Researcher: The target is an MGMT family protein from Corynebacterium, possibly one domain of it, and the binder is a nanobody.

Target sequence: MPVIEQVLDFVDRIPAGQVATYGEIGHAVGCSARQVGRIMRDHGHQTNWWRVVRADGTSTVAEKARPHWITDGLPLTEKGVDLRRI

Starting nanobody: EVQLVESGGGLVQPGRSLTLSCAASGFSVERALMGWYRQAPGKQRELVAAILRVITMYADSVKGRFTISRDNAKNSIYLQMNSLRPEDTALYYCARYEEGEDEDSKLYWGQGTQVTVSS

Here is the predicted structure of the unmutated complex.
Amino acid sequence: MPVIEQVLDFVDRIPAGQVATYGEIGHAVGCSARQVGRIMRDHGHQTNWWRVVRADGTSTVAEKARPHWITDGLPLTEKGVDLRRI
Amino acid sequence: EVQLVESGGGLVQPGRSLTLSCAASGFSVERALMGWYRQAPGKQRELVAAILRVITMYADSVKGRFTISRDNAKNSIYLQMNSLRPEDTALYYCARYEEGEDEDSKLYWGQGTQVTVSS
């Protein structure tokens, strides 16, 4: 399976109330965190994209993600998802 | 203080099954990204299966034959290997991925357990 499809499949399998980091996804599918970020930018718009966060729980699209995070019931900080509480 | 101890390897005939175990200490497997890797002679170490919470991932070569699982009470992960083939012969490693802040992600490795599939 191509790496792009592996990343998108992984992301769509993240359930509500959970997140994964770019680094975790990259390690699990065999590519870099940076490559995961590029794949999500170019191909991720129809996936559970708000469930992918940076290592510190922040997101470059936090304003767009926040309504989704609230609906998912994720614990939040001012700048992102509170990874210590999941 | 992180330790990973693999067991369950052996010599088996093609088509048979084995279960590998990995007992972890120094951290909880429940929230960690854990994986099984293998390295055949002359080849690079490759990811075979990974588990993060409820999400499992498998290399294409083992899908449908291998299953990764986790037992949180025993702080262990397992690899059920069915329909074994000679090309599955390798040293199998348990690994823990630790996400680092500031680019310092680490892999912690066990010692490995040998699986040999031969007639």
């Amino acid at each position: 399976m191509p790496v792009i499809e592996q990343v998108l499949d992984f992301v769509d399998r993240i359930p509500a109330g959970q997140v994964a980091t770019y680094g975790e996804i990259g390690h699990a599918v065999g590519c870099s965190a940076r490559q995961v970020g590029r794949i999500m930018r170019d191909h991720g718009h129809q996936t559970n994209w708000w469930r992918v966060v940076r290592a510190d729980g922040t997101s470059t699209v936090a304003e767009k993600a926040r309504p989704h995070w609230i609906t998912d019931g994720l614990p939040l900080t001012e700048k992102g998802v509170d990874l210590r509480r999941i | 203080e992180v330790q990973l101890v693999e067991s369950g390897g052996g010599l088996v005939q093609p088509g048979r099954s084995l279960t590998l175990s990995c007992a972890a200490s120094g951290f909880s497997v429940e929230r960690a990204l854990m994986g099984w890797y293998r390295q055949a002679p002359g080849k690079q170490r490759e990811l075979v299966a990974a588990i993060l919470r409820v999400i499992t991932m498998y290399a294409d070569s083992v899908k449908g034959r291998f299953t990764i699982s986790r037992d949180n009470a025993k702080n262990s992960i397992y690899l059920q290997m069915n329909s074994l083939r000679p090309e599955d012969t390798a040293l199998y490693y348990c690994a823990r991925y630790e996400e680092g802040e500031d680019e310092d992600s680490k892999l912690y490795w066990g010692q490995g357990t040998q699986v040999t599939v031969s007639s």

How does the nanobody sit?

Modeller: Its CDR1 Leu33 and CDR3 Tyr97 lie against the target helix bearing Glu24 and His27, with CDR2 Leu52, CDR3 Leu107 and framework Tyr37 and Leu47 around them. CDR2 also covers target Phe10, Arg13 and Ile14, while CDR3 reaches target Thr21 and Ala55. Numbering is sequential along each chain and follows no antibody scheme. These structures and all binding effects, however plausible, are computed predictions rather than measurements.

Researcher: The first trial is Leu33Asp/Arg53His. Leu33 rests on target Glu24 and His27, and Arg53 in CDR2 touches target Gln18 and hydrogen-bonds to the Val19 backbone. What happens?

Modeller: The pair is predicted to weaken binding greatly. No reliable pose emerges, so there are no new contacts to read. Aspartate beside target Glu24 could be repelled, but the two effects cannot be separated.

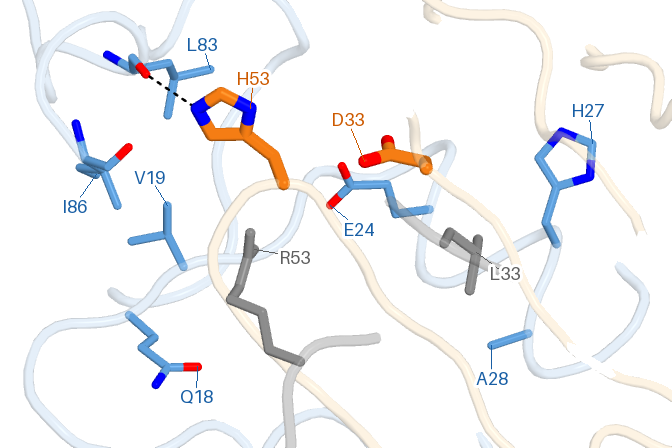
Leu33Asp/Arg53His is shown near target Gln18, Val19, Glu24 and His27, with old side chains gray, new ones orange and target residues blue. The close-ups each come from a single predicted structure, whose polar contacts are dashed; the text counts only contacts that most of the models share.

Researcher: What about Met57Arg, in CDR2? The methionine lies against target Phe10.

Modeller: Predicted binding weakens. Arginine keeps that contact, reaches target Ala28, hydrogen-bonds to Gln6 and forms a salt bridge with Asp9. However, it sits near the positive target Arg13, and nanobody Leu47 loses its contact with target Ala28. Those costs may outweigh the new bonds.

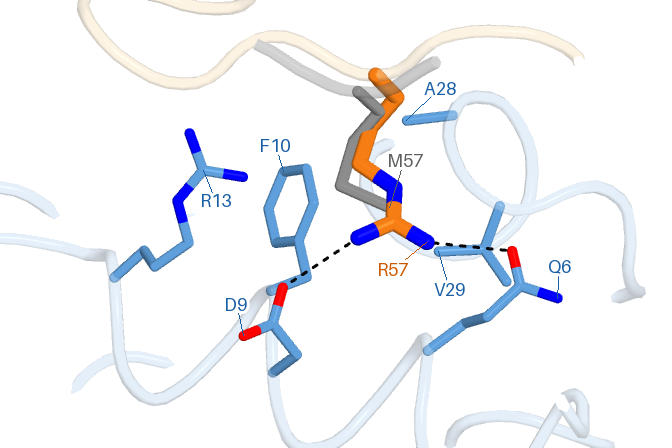
Met57Arg is shown with target Gln6, Asp9, Phe10, Arg13 and Ala28.

Researcher: Leu52Asn changes the CDR2 leucine that meets target Glu24. How does it fare?

Modeller: It is predicted to weaken binding sharply, leaving no dependable pose. Asparagine is similar in size but polar, so this spot probably needs a nonpolar surface.

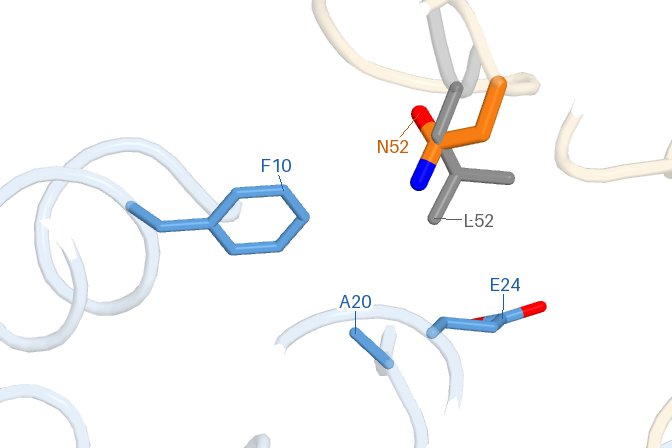
Leu52Asn is shown with target Phe10, Ala20 and Glu24.

Researcher: And Leu52Asn/Ile55Ala? That also changes the CDR2 isoleucine covering target Phe10, Arg13 and Ile14.

Modeller: Again, predicted binding is far weaker than for the start, and the pose is uncertain. Leu52Asn does that alone, so this says little about alanine at 55.

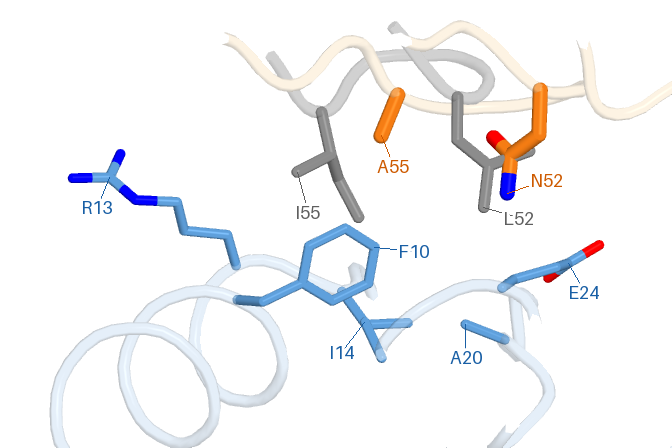
Leu52Asn/Ile55Ala is shown with target Phe10, Arg13, Ile14 and Glu24.

Researcher: Leu33Tyr/Leu107Phe puts aromatic rings in place of leucines that both touch target His27. What follows?

Modeller: Together they are predicted to weaken binding greatly. Both rings meet His27, and Tyr33 keeps target Glu24 and hydrogen-bonds to the Ala28 backbone. Yet nanobody Tyr37 and Tyr97 lose their hydrogen bonds to target His27 and the Gly23 backbone, respectively. The extra bulk may displace these neighbours.

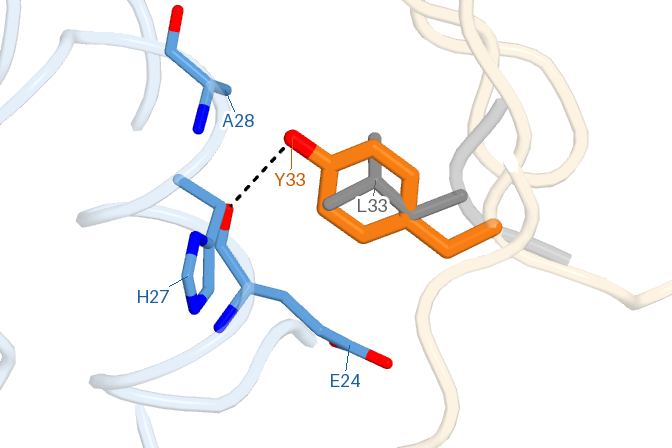
Leu33Tyr is shown with target Glu24, His27 and Ala28.

Researcher: What does Leu107His do at that same contact with target His27?

Modeller: It is predicted to weaken binding. The new histidine stays against His27 and even hydrogen-bonds to it. Perhaps that bond does not repay the cost of taking a polar ring out of water.

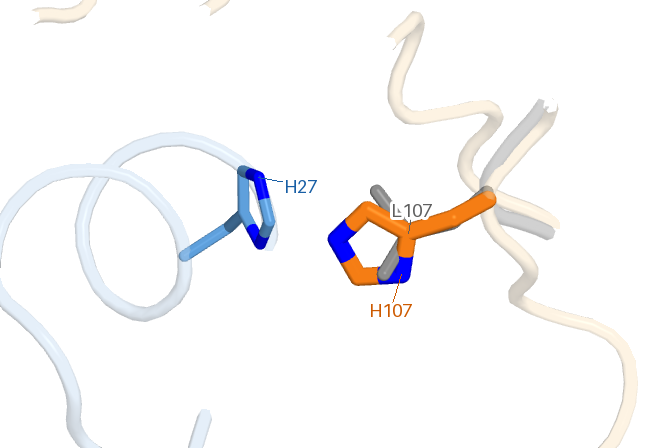
Leu107His is shown beside target His27.

Researcher: Next is Tyr97Ser. The tyrosine spans target Gly23, Glu24 and His27 and hydrogen-bonds to the Gly23 backbone.

Modeller: Modelled binding weakens greatly. Serine reaches only target His27. Nanobody Tyr37 switches its hydrogen bond to that residue's backbone, and nanobody Glu99 no longer rests against target Thr21. The ring's reach probably supports this whole area.

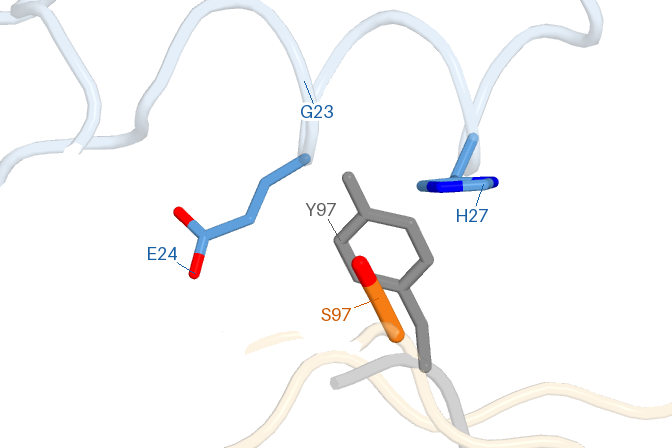
Tyr97Ser is shown with target Gly23, Glu24 and His27.

Researcher: How about Arg31Lys, in CDR1? The arginine hydrogen-bonds to the backbone of target Ile86.

Modeller: This is predicted to strengthen binding, and the variant becomes the running best. Lysine keeps the charge and hydrogen bond while also settling against Ile86. Its slimmer tip may fit the end of the target chain more easily.

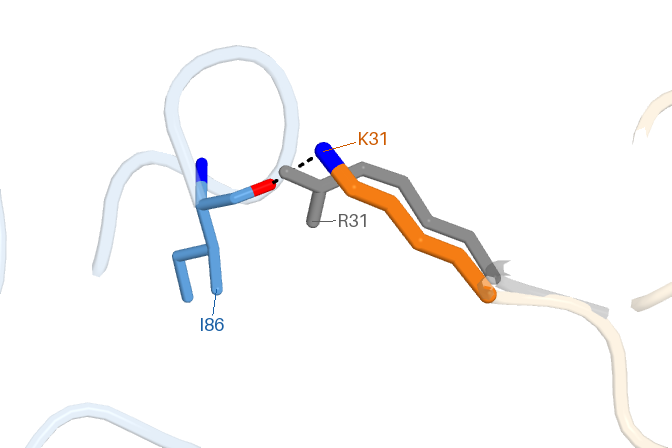
Arg31Lys is shown beside target Ile86.

Researcher: With Lys31 carried forward, consider Leu33Pro/Glu99Asp. Leu33 meets target Glu24 and His27. Glu99 in CDR3 hydrogen-bonds to target Thr21, touches Ala55 and lies near the like-charged Glu24.

Modeller: A large weakening is predicted. Asp99 keeps the same partners, whereas Pro33 loses target His27. Proline could also strain the backbone, which makes it the likelier cause, although neither mutation is isolated.

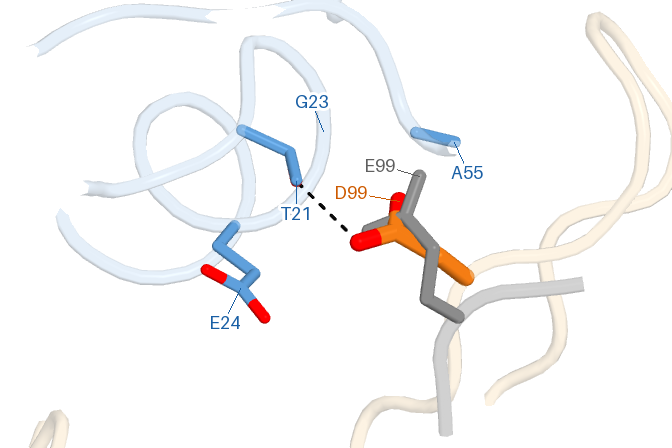
Glu99Asp is shown with target Thr21, Glu24 and Ala55.

Researcher: What of Met57Trp/Leu107Ser, where the old residues touch target Phe10 and His27, respectively?

Modeller: That combination is predicted to weaken binding. Tryptophan stays on Phe10, but serine only grazes His27. Nanobody Lys31 loses its hydrogen bond, and nanobody Arg53 and Val54 change partners. Either added bulk at 57 or lost coverage at 107 could be responsible.

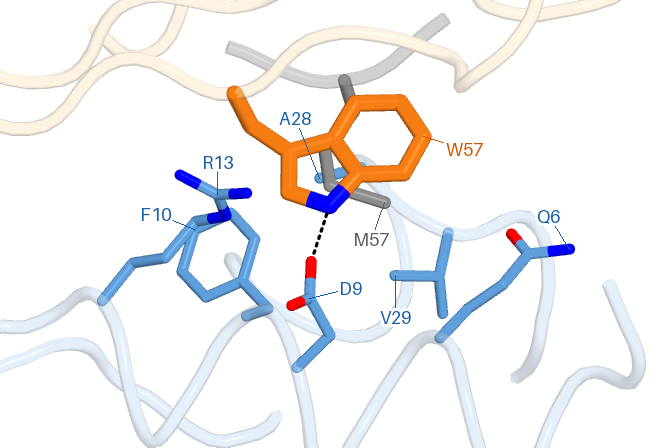
Met57Trp is shown with target Gln6, Phe10, Arg13 and Val29.

Researcher: Glu99Arg reverses the charge near target Glu24, at the residue touching target Thr21 and Ala55. What is the result?

Modeller: Binding is predicted to weaken. Arginine forms a salt bridge with Glu24 and still touches Thr21, but gives up the Thr21 hydrogen bond and the Ala55 contact. Those seem to matter more than relieving the charge repulsion.

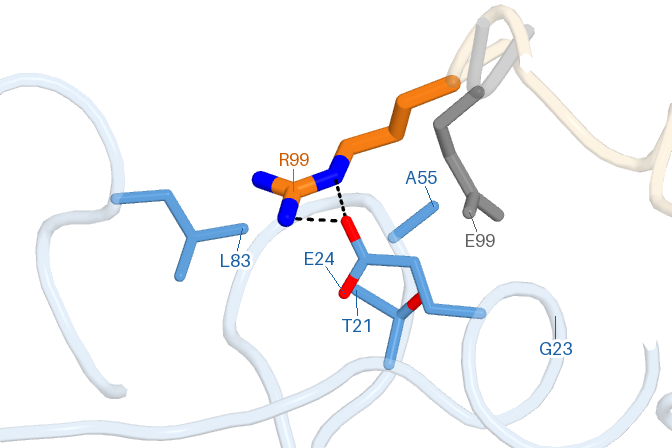
Glu99Arg is shown with target Thr21, Glu24 and Ala55.

Researcher: Tyr97Thr/Glu103Gln alters CDR3, where Tyr97 lies along the target helix and Glu103 has a salt bridge with target Arg34.

Modeller: This is predicted to weaken binding severely. Thr97 retains only target His27, and Gln103 just brushes target Ala33 and Arg34. Nanobody Lys31 and Tyr37 also lose hydrogen bonds. The resemblance to Tyr97Ser points to the missing ring, though the lost salt bridge may contribute.

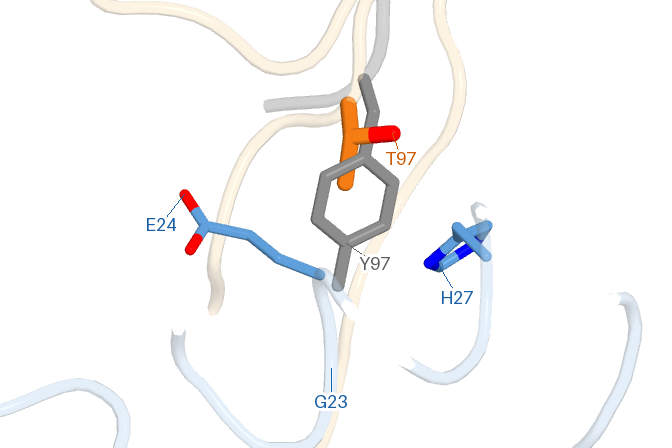
Tyr97Thr is shown with target Gly23, Glu24 and His27.

Researcher: What does Leu33Gly do on its own, at the contact with target Glu24 and His27?

Modeller: Predicted binding becomes far weaker. Glycine makes no lasting contact, nanobody Tyr97 lets go of target Gly23, and nanobody Tyr37 shifts its hydrogen bond to the target His27 backbone. Leucine apparently both covers the helix and positions the tyrosines.

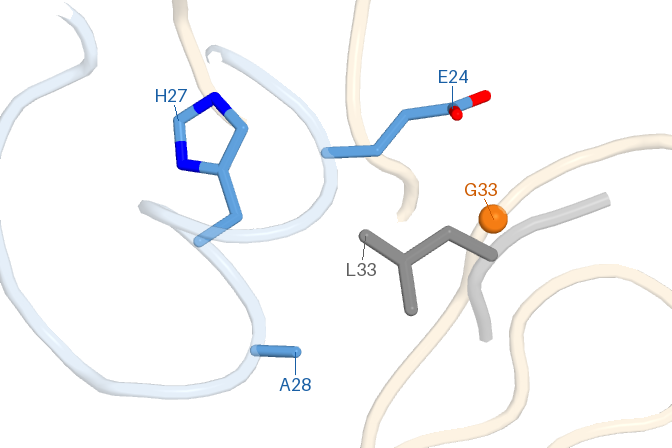
Leu33Gly is shown with target Glu24, His27 and Ala28.

Researcher: And Leu107Phe alone, replacing the leucine against target His27?

Modeller: It is predicted to weaken binding. Phenylalanine keeps that contact, but nanobody Tyr97 loses its hydrogen bond to target Gly23, perhaps through crowding. The earlier pairing with Leu33Tyr costs more, suggesting that Tyr33 adds its own penalty, although the backgrounds differ at position 31.

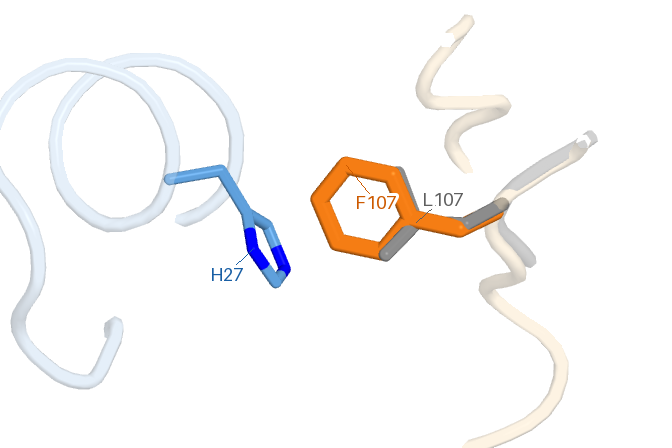
Leu107Phe is shown beside target His27.

Researcher: Gly100Asp adds a charged side chain in CDR3, where glycine hardly reaches target Ala55. What happens?

Modeller: The mutation is predicted to strengthen binding, and it joins Lys31 in the running best. Aspartate itself still only skims Ala55. However, nanobody Glu101 now meets target Asp56, and nanobody Glu103 forms a salt bridge with target Arg54, while framework Asp60 loses its hydrogen bond to the target Met1 backbone. The benefit may be indirect, with a less flexible residue reshaping the loop.

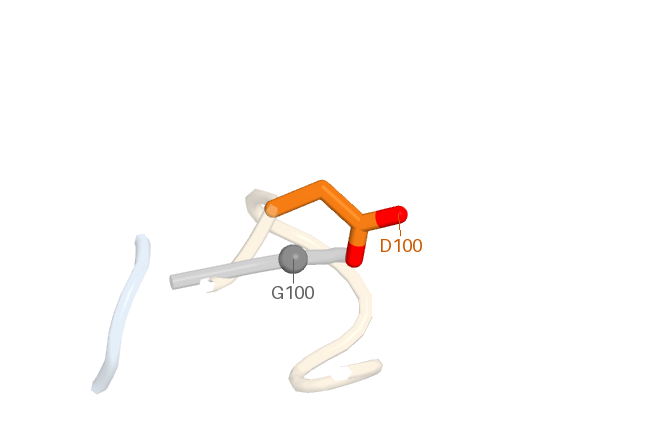
Gly100Asp is shown with no target residue near enough to draw.

Researcher: On that background, what about Glu101Tyr, at the CDR3 contact with target Asp56?

Modeller: Weaker binding is predicted. Tyrosine touches Asp56 just as glutamate does, so the contacts do not explain the difference.

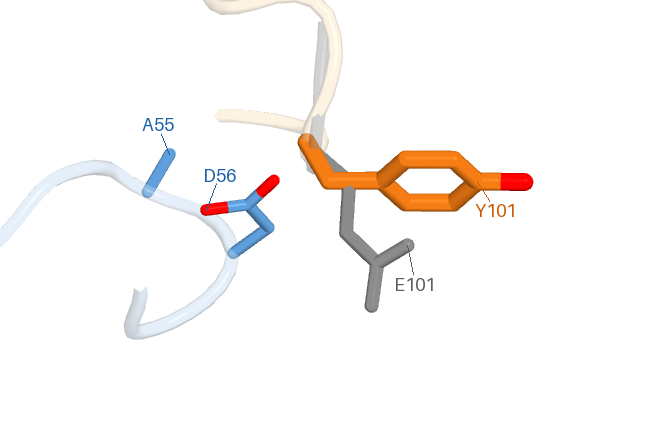
Glu101Tyr is shown with target Ala55 and Asp56.

Researcher: Lys31Arg/Leu33Asn restores arginine beside target Ile86 and puts an amide where leucine meets target Glu24 and His27. How does it compare?

Modeller: It is predicted to weaken binding greatly. Arg31 keeps the Ile86 contacts. Asn33 hydrogen-bonds to Glu24, and nanobody Arg53 gains a salt bridge to that residue and a hydrogen bond to the target Val19 backbone. But both Asn33 and nanobody Leu107 lose touch with His27. New polar bonds seem a poor substitute for enclosing that ring, though the reversion may also cost something.

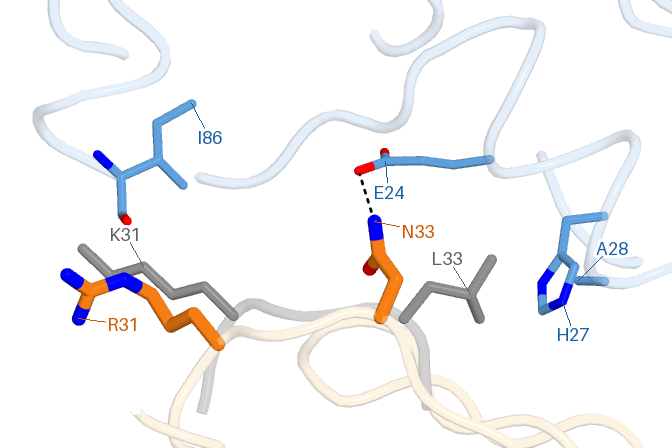
Lys31Arg/Leu33Asn is shown with target Glu24, His27, Ala28 and Ile86.

Researcher: Consider Arg53Asn/Ile55Val in CDR2. In the running best, Arg53 leans on target Gln18, and Ile55 on target Phe10, Arg13 and Ile14.

Modeller: The pair is predicted to strengthen binding and is kept. Asn53 adds a hydrogen bond to the Gln18 contact, and Val55 retains the isoleucine's partners. Nanobody Leu52 gains target Ala20, nanobody Met57 gains target Val29, and framework Asp60 recovers its bond to target Met1. Smaller side chains may let CDR2 settle closer, but neither mutation can be credited alone.

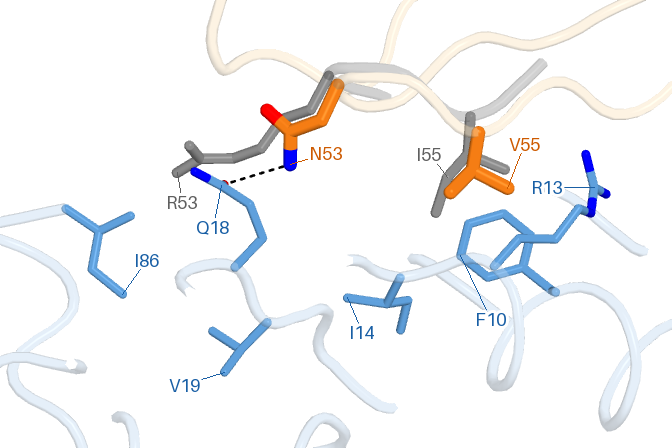
Arg53Asn/Ile55Val is shown with target Phe10, Arg13, Ile14 and Gln18.

Researcher: Which design ranks best overall?

Modeller: The one carrying Arg31Lys/Arg53Asn/Ile55Val/Gly100Asp. It is predicted to bind far more strongly than the start, and its interface is modelled with confidence.

Final nanobody: EVQLVESGGGLVQPGRSLTLSCAASGFSVEKALMGWYRQAPGKQRELVAAILNVVTMYADSVKGRFTISRDNAKNSIYLQMNSLRPEDTALYYCARYEEDEDEDSKLYWGQGTQVTVSS

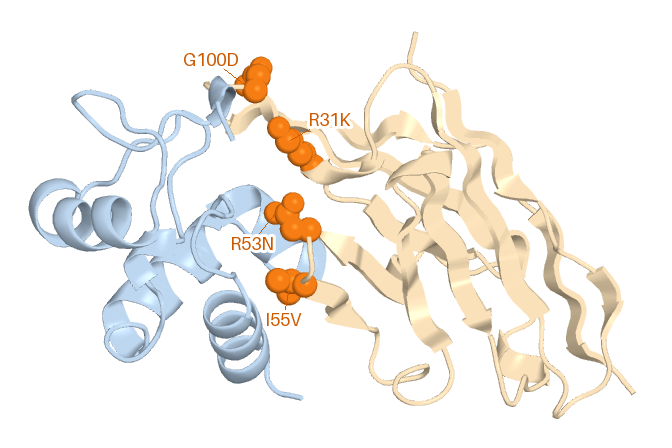
The whole final complex is shown with the target pale blue, the nanobody pale orange and the side chains that differ from the start as orange spheres.

Researcher: So what does this target want from a binder?

Modeller: The predictions favor a snug, largely nonpolar cover over the target helix from Gly23 to Ala28. On the nanobody, that means leucines at 33, 52 and 107, with Tyr37 hydrogen-bonding to target His27 and Tyr97 to the target Gly23 backbone. Beside it, the patch around target Phe10 suits moderately sized hydrophobic residues such as Val55 and Met57.

Around that core, they favor lysine at 31 against target Ile86 and a glutamate at 99 that hydrogen-bonds to target Thr21. Asparagine at 53, facing target Gln18, is favored together with Val55. Aspartate at 100 appears to help through its neighbours Glu101 and Glu103, which in the final model form salt bridges with target Arg84 and Arg54, respectively.

The predictions argue against shrinking Tyr97, replacing the core leucines with polar, tiny or aromatic residues, and placing arginine at 57 or 99 or tyrosine at 101. Above all, a new hydrogen bond or salt bridge is not enough: several variants gain one while disturbing existing contacts, and are predicted to bind more weakly.